# Mutating a nanobody against a HicA family toxin

The target is a bacterial type II toxin-antitoxin system HicA family toxin: MGKVERHELWMRLANRPNSVRLEELDQLLRLFGWELHNVRGSHHHYRRGAARLSIPLHRPTLKAVYVRRALAVMQEQIDDA

The starting nanobody, numbered sequentially along its chain: QVQLVESGGGSVQAGGSLRLSCVASGDTRRINMQGWFRQAPGKEREGVAALYWRRKSPYYADSVKGRFTVSLDNAKNTVYLQMNSLKPEDTALYYCAAFVLVHDTGDPGELQNYWGQGTQVTVSA

Here is the predicted structure of the unmutated complex.
């Protein structure tokens, strides 16, 4: 697994939000400072300071709505940087 | 609804320059970010450059830094991509994209994306 800049990975996933695996989104979330806090059932609960984000696992790829929410939150981090 | 129309593609020799334009229409006040993506034959579409409303400087992919410049003419709702020192590896279909943050109540918003039809850039050796 090569080194990937967070903006590059963000744009890659934004290009295909209905074709994203959990592993890809997890990698991106970690690059933006999110940590997996716990997993309850299928729900993967991430946190960054006081911010929280929940990603339900679906196979083979995540439902696009959850990917789009995560991308939106990380876009706001880009805008504020 | 946002509509995007790219123009300015063409054929040039290596070392040449091109300027792409992306005219946005519709509900453009809600755009949070606009970017340029490209798709070379046999490859996935990749991000090239992005312009964020609240950042001092745009984002560029490493492969184009120092050669490409993205800019905005807000009065014309037009985003430009100035491409200098073009290489054969820059040959691709170039897409303009706009990203709109759509909020529903209570939770983080959802990112919606809009795409143009693409404009071809061909760089010969």
């Amino acid at each position: 697994m090569g080194k990937v800049e967070r903006h590059e990975l963000w744009m890659r996933l934004a290009n295909r939000p209905n074709s994203v695996r959990l592993e890809e989104l997890d990698q991106l979330l970690r690059l933006f400072g999110w940590e997996l806090h716990n997993v309850r059932g299928s729900h993967h609960h991430y946190r960054r300071g006081a911010a929280r984000l929940s990603i339900p696992l679906h196979r083979p790829t995540l439902k696009a709505v959850y990917v789009r929410r995560a991308l939106a939150v990380m876009q706001e981090q880009i805008d504020d940087a | 609804q946002v509509q995007l129309v790219e123009s300015g593609g063409g054929s040039v020799q290596a070392g040449g320059s091109l300027r792409l334009s992306c005219v946005a229409s519709g509900d453009t006040r809600r755009i949070n970010m606009q970017g340029w993506f490209r798709q070379a034959p046999g490859k996935e579409r990749e991000g090239v450059a992005a312009l964020y409303w609240r950042r001092k400087s745009p984002y560029y992919a490493d492969s184009v830094k120092g050669r490409f410049t993205v800019s905005l003419d807000n009065a014309k709702n037009t985003v430009y991509l100035q491409m200098n020192s073009l290489k054969p590896e820059d040959t691709a279909l170039y897409y303009c994209a706009a990203f709109v943050l759509v909020h529903d109540t209570g939770d983080p918003g959802e990112l919606q994306n809009y795409w143009g039809q693409g404009t071809q850039v061909t760089v010969s050796a």

All structures and effects on binding described here are computed, not measured.

## 1. Positions 101 and 109

Consider L to R at position 101 with G to N at position 109. Relative to the starting design, predicted affinity is sharply lowered. In CDR3, L101 lies against target A72 and E76, while G109 grazes target R69 and A72. Both replacements are larger and more polar, but the variant has no reliable pose to explain the loss.

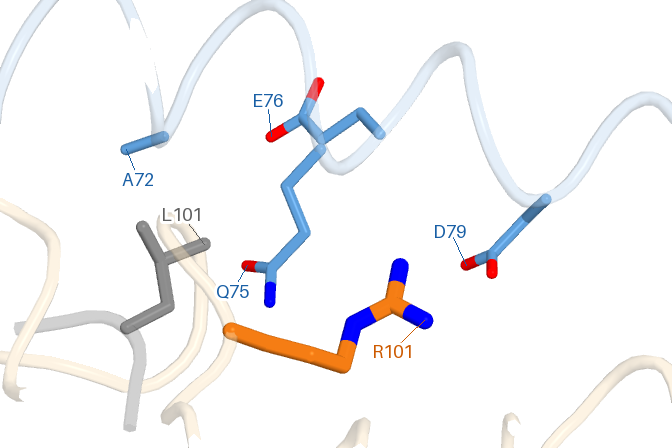
L to R at position 101 near target A72, Q75, E76 and D79, with the old side chain gray, the new orange and target residues blue. In every panel, a dashed line is a polar contact in that particular model; some don't hold up in repeat predictions, and the text doesn't count them.

## 2. Positions 33 and 99

With M to V at position 33 and F to Y at position 99, predicted recognition is much poorer. M33 in CDR1 and F99 in CDR3 both contact target W10, and F99 also meets target A14. Shortening one and adding a hydroxyl to the other may disturb this nonpolar patch, though the new pose is uncertain.

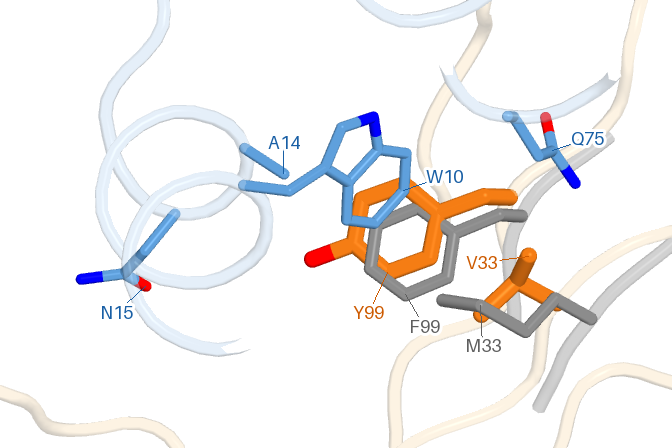
F to Y at position 99 and M to V at position 33, with target W10, A14, N15 and Q75.

## 3. Positions 99 and 109

F to Y at position 99 with G to N at position 109 gives a far worse predicted binder, again without a dependable pose. A hydroxyl beside target W10 and A14 could be costly to bury, but neither mutation is isolated.

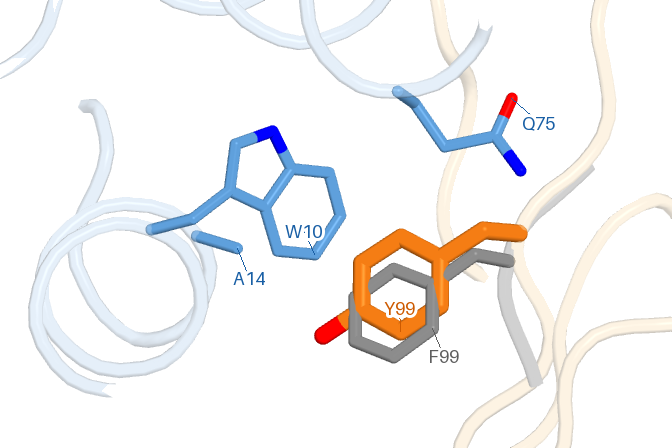
F to Y at position 99, with target W10, A14 and Q75.

## 4. Positions 52 and 112

Combining Y to F at position 52 with Q to Y at position 112 brings a predicted gain in affinity. In CDR2, Y52 rests on target I78; without the hydroxyl, F52 also reaches target W10 and Q75. In CDR3, Y112 packs against target R68, which glutamine only brushes. Aromatic rings suit both nonpolar surfaces and arginine's flat end, so either could contribute. This variant becomes the parent sequence, the basis for further mutation and comparison.

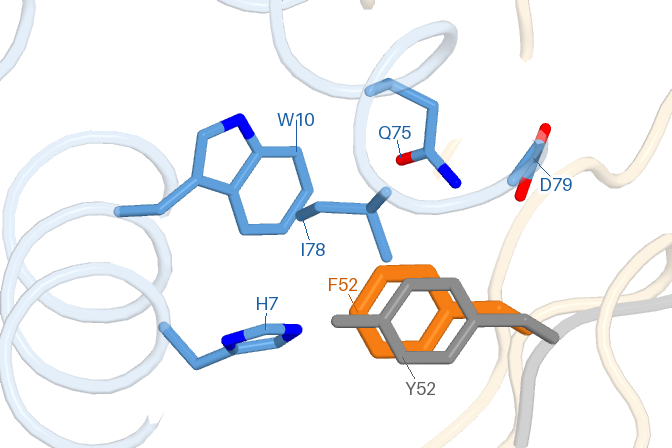
Y to F at position 52, with target H7, W10, Q75, I78 and D79.

## 5. Positions 99 and 101

The form with F to V at position 99 and L to M at position 101 is predicted to grip far less tightly. No pose is convincing. Since L101 now only skims target A72, removing the ring from beside target W10 and A14 seems the likelier cause.

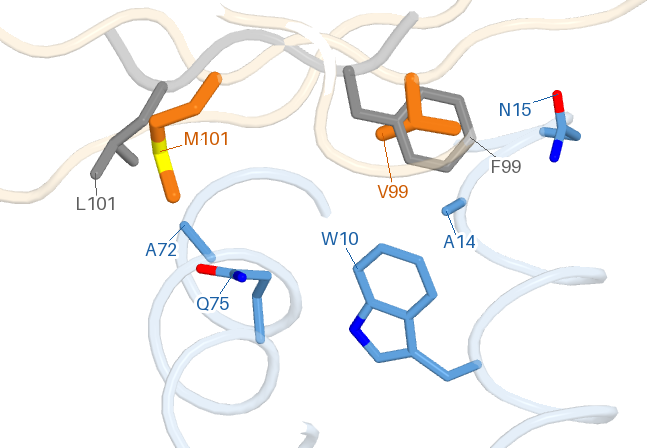
F to V at position 99 and L to M at position 101, with target W10, A14, N15, A72 and Q75.

## 6. Positions 33 and 109

Consider M to V at position 33 with G to N at position 109. Predicted affinity is raised, and both are carried forward. Residue 33 trades contact with target M11 for target Q75, and the N109 amide forms a hydrogen bond to target E76 that a glycine lacking a side chain does not. Binder Y112 also gains a hydrogen bond to target R68. Each mutation fares badly alongside Y99, which casts suspicion on that tyrosine, although the parent sequence differs.

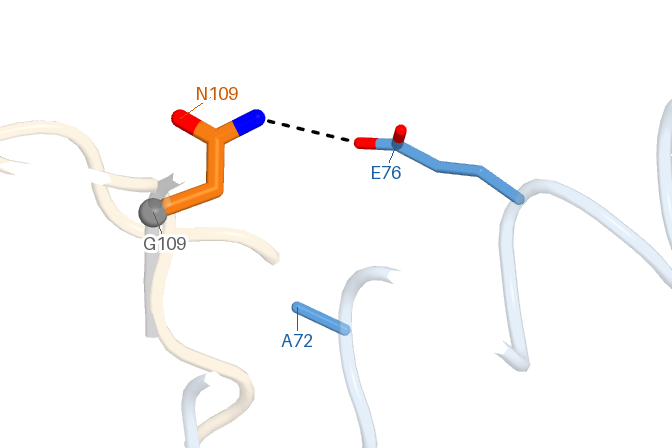
G to N at position 109, with target A72 and E76.

## 7. Positions 54 and 112

With R to G at position 54 and Y to N at position 112, modelled recognition is much poorer. In CDR2, R54 lies against target D79, which glycine scarcely reaches. N112 loses the tyrosine's packing and hydrogen bond with target R68. Either loss could matter.

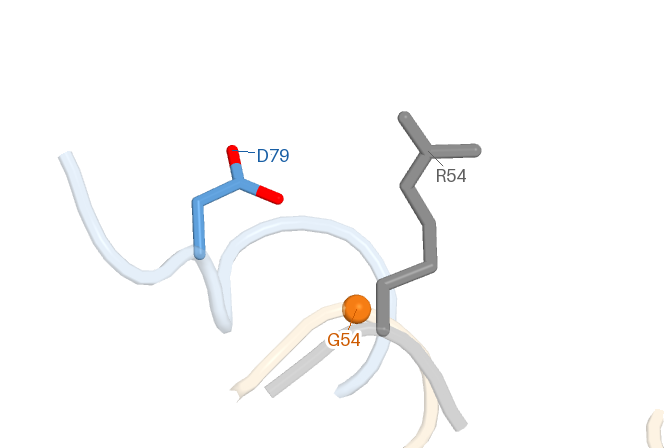
R to G at position 54, with target D79.

## 8. Positions 34 and 101

Q to Y at position 34 with L to R at position 101 gives a better predicted binder and a new parent sequence. Residue 34 in CDR1 makes no lasting target contact in either form. R101 keeps leucine's contact with target A72 and adds a hydrogen bond to target Q75 and a salt bridge to target D79. A long, positive side chain suits this acidic helix, though Y34 may help indirectly. The contrast with trial 1 suggests that context matters.

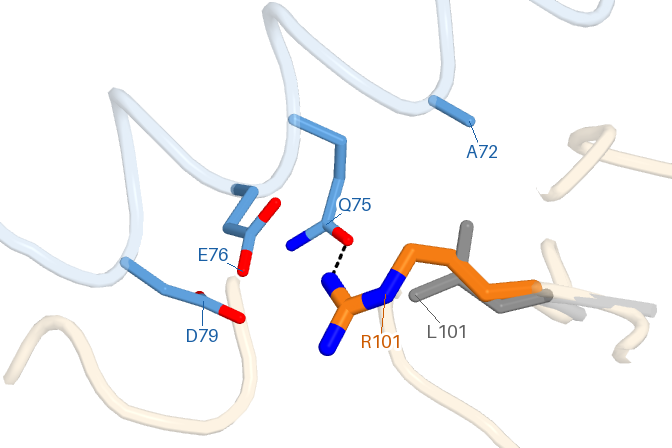
L to R at position 101, with target A72, Q75, E76 and D79.

## 9. Positions 52 and 99

Pairing F to D at position 52 with F to L at position 99 brings a large predicted loss in affinity. The pose is unreliable, but both rings that flank target W10 are gone. Aspartate also puts a charge where F52 covers target H7, W10 and I78, probably a poor match.

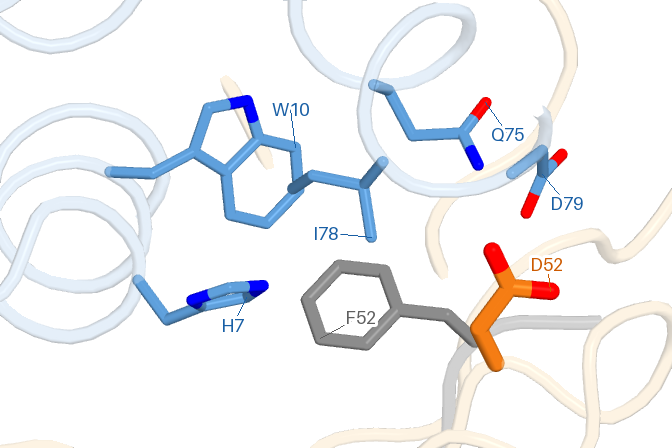
F to D at position 52, overlaid on the parent sequence's pose, with target H7, W10, Q75, I78 and D79.

## 10. Positions 53, 108 and 109

The form with W to V at position 53, P to E at position 108 and N to P at position 109 is predicted to grip more tightly, and all three are kept. V53 in CDR2 gives up a faint contact with target D79, and E108 in CDR3 touches target R69 less than proline does. P109 settles on target A72, which N109 by now only grazes. Proline may stiffen the loop and glutamate may complement nearby target arginines, but their contributions cannot be separated.

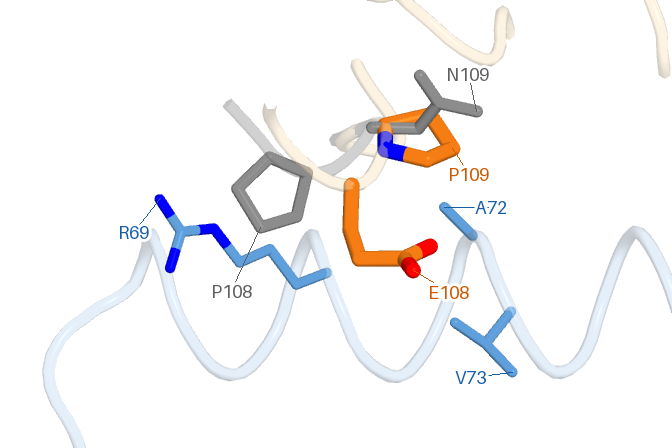
N to P at position 109 and P to E at position 108, with target R69, A72 and V73.

## 11. Positions 32 and 110

Consider N to L at position 32 with E to D at position 110. Predicted affinity is greatly lowered. L32 in CDR1 presses on target Q75, which asparagine hardly touches. The shorter D110 in CDR3 keeps the salt bridge to target R68 but loses target R69, and binder L111 loses its backbone hydrogen bond to target R68. These shifts do not identify the responsible mutation.

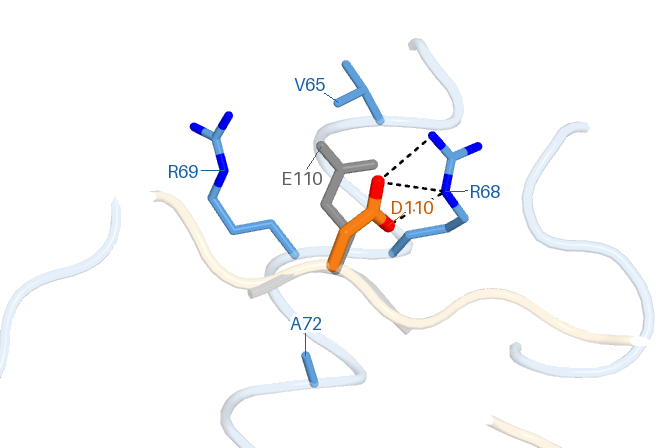
E to D at position 110, with target V65, R68, R69 and A72.

## 12. Positions 33, 101 and 111

With V to S at position 33, R to L at position 101 and L to R at position 111, predicted recognition is far poorer. No trustworthy pose emerges. Leucine cannot form R101's polar bonds, and serine offers target W10 less nonpolar surface. Arginine brings charge to where L111, in CDR3, nestles among target W10, L71, A72 and Q75.

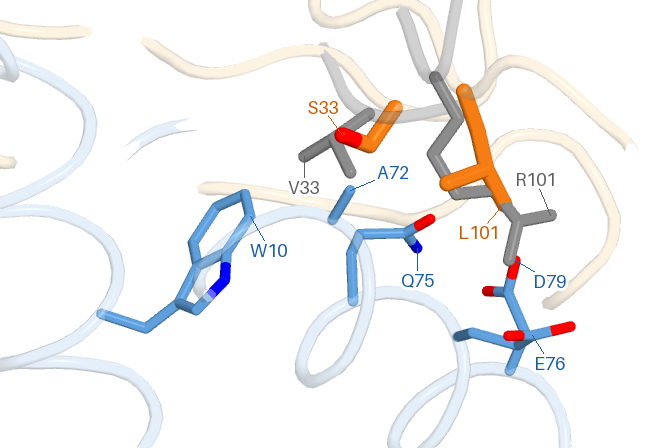
R to L at position 101 and V to S at position 33, overlaid on the parent sequence's pose, with target W10, A72, Q75, E76 and D79.

## 13. Positions 55 and 111

R to K at position 55 with L to Y at position 111 gives a much worse predicted binder. In CDR2, K55 preserves arginine's contact with target D79 and hydrogen bond to the target A81 backbone. Y111 gains a hydrogen bond to target Q75 but loses target W10, L71 and the backbone bond to R68. Binder R101 also loses its salt bridge. The ring seems to fit leucine's site poorly.

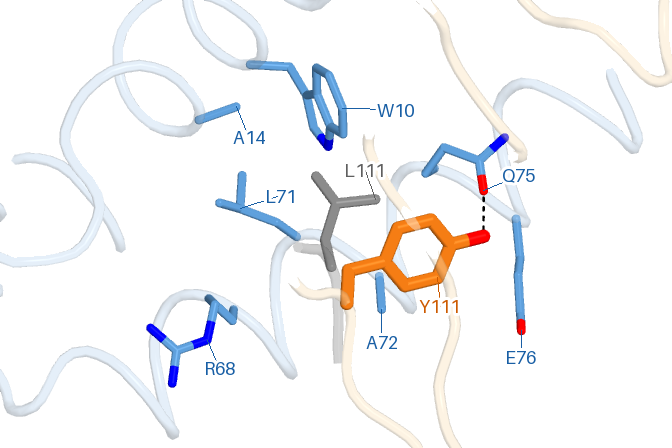
L to Y at position 111, with target W10, A14, R68, L71, A72, Q75 and E76.

## 14. Positions 99 and 107

Combining F to W at position 99 with D to T at position 107 brings a predicted loss in affinity. Residue 107 in CDR3 has no persistent target contact either way. W99 retains target W10 and A14 and adds a hydrogen bond to the latter's backbone, but binder R101 loses its hold on target A72 and Q75. The larger ring may displace its neighbours.

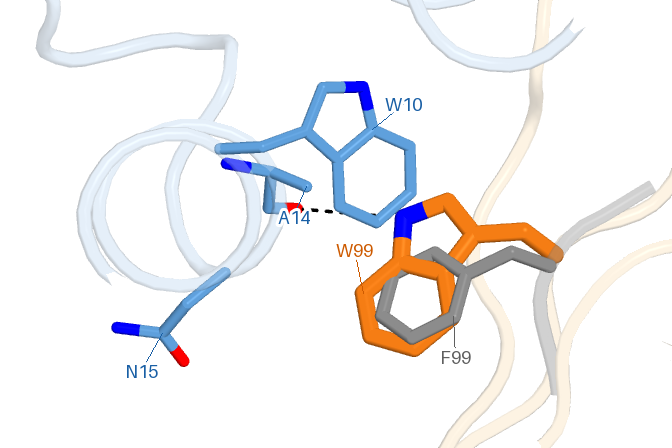
F to W at position 99, with target W10, A14 and N15.

## 15. Positions 50, 55 and 111

The form with A to F at position 50, R to L at position 55 and L to W at position 111 is predicted to grip much less tightly. Its pose is undetermined. Large rings may crowd target M11, which A50 in CDR2 contacts, and the site around target W10 and L71. L55 also removes a positive charge beside target D79.

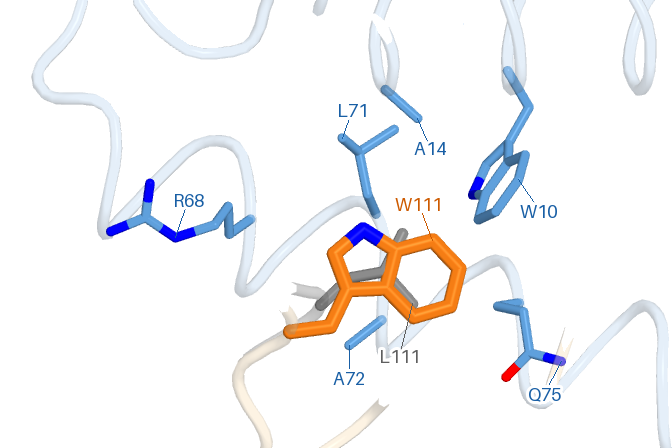
L to W at position 111, with target W10, A14, R68, L71, A72 and Q75.

## 16. Positions 55 and 110

Consider R to K at position 55 with E to D at position 110. Predicted affinity is essentially unchanged, and the parent sequence stays. Both keep their charge: K55 still meets target D79 and A81, and D110 still pairs with target R68, although binder L111 loses its backbone bond. This tolerance points to L32 in trial 11 and Y111 in trial 13 as the likelier liabilities.

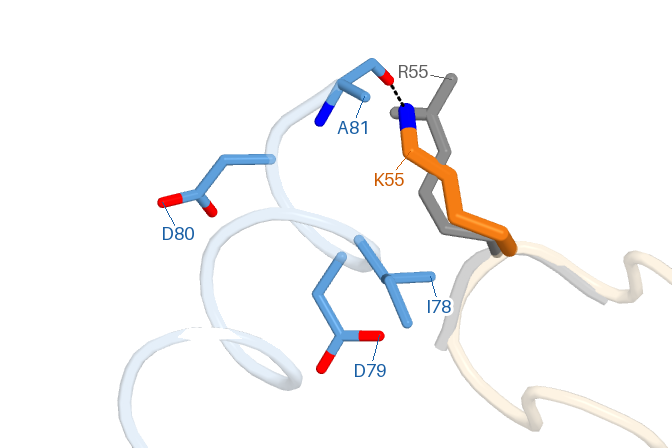
R to K at position 55, with target I78, D79, D80 and A81.

## 17. Positions 33 and 111

With V to D at position 33 and L to S at position 111, predicted recognition is much poorer. No credible pose results. Both mutations replace nonpolar side chains touching target W10 and Q75 with polar ones, plausibly leaving that surface poorly covered.

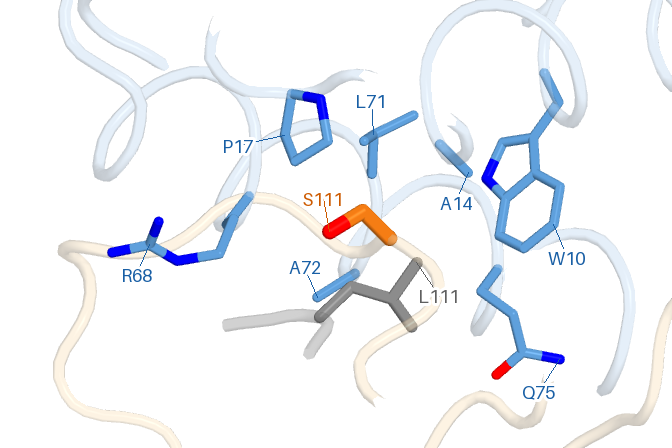
L to S at position 111, overlaid on the parent sequence's pose, with target W10, A14, P17, R68, L71, A72 and Q75.

## What the predictions favor

The best design comes from trial 10 and includes the mutations of trials 4, 6 and 8. It has a confidently modelled interface and is predicted to bind far better than the start: QVQLVESGGGSVQAGGSLRLSCVASGDTRRINVYGWFRQAPGKEREGVAALFVRRKSPYYADSVKGRFTVSLDNAKNTVYLQMNSLKPEDTALYYCAAFVRVHDTGDEPELYNYWGQGTQVTVSA

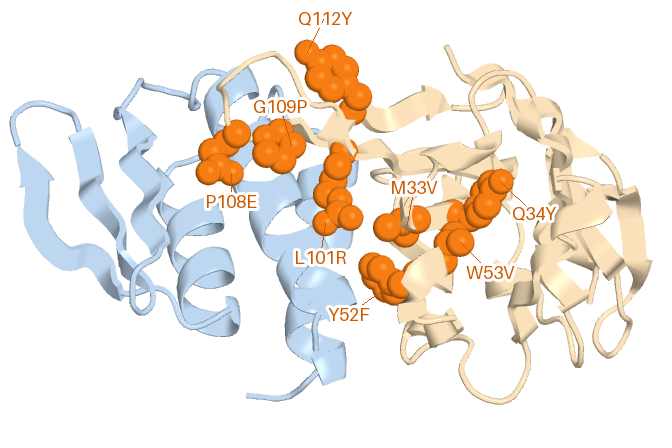
The final complex, with the target pale blue, the binder pale orange and side chains differing from the start as orange spheres.

The predictions favor a closely fitted nonpolar core, with binder V33, F99 and L111 around target W10, and binder F52 against target H7 and I78. Every variant replacing F99 or L111 fares worse, though always with other mutations present. Binder F37, A50 and Y59 cover target M11, while framework R45 and W115 meet target N15.

Around this core, the models favor complementary charge: binder R101, R54 and a basic residue at 55 toward target D79, and an acidic residue at 110, with aromatic Y112, toward target R68. Compact P109 suits target A72. The changes to avoid appear to be charge or small polar groups in the core, extra bulk at 99 or 111, leucine at 32, and shortening 54 and 112 together.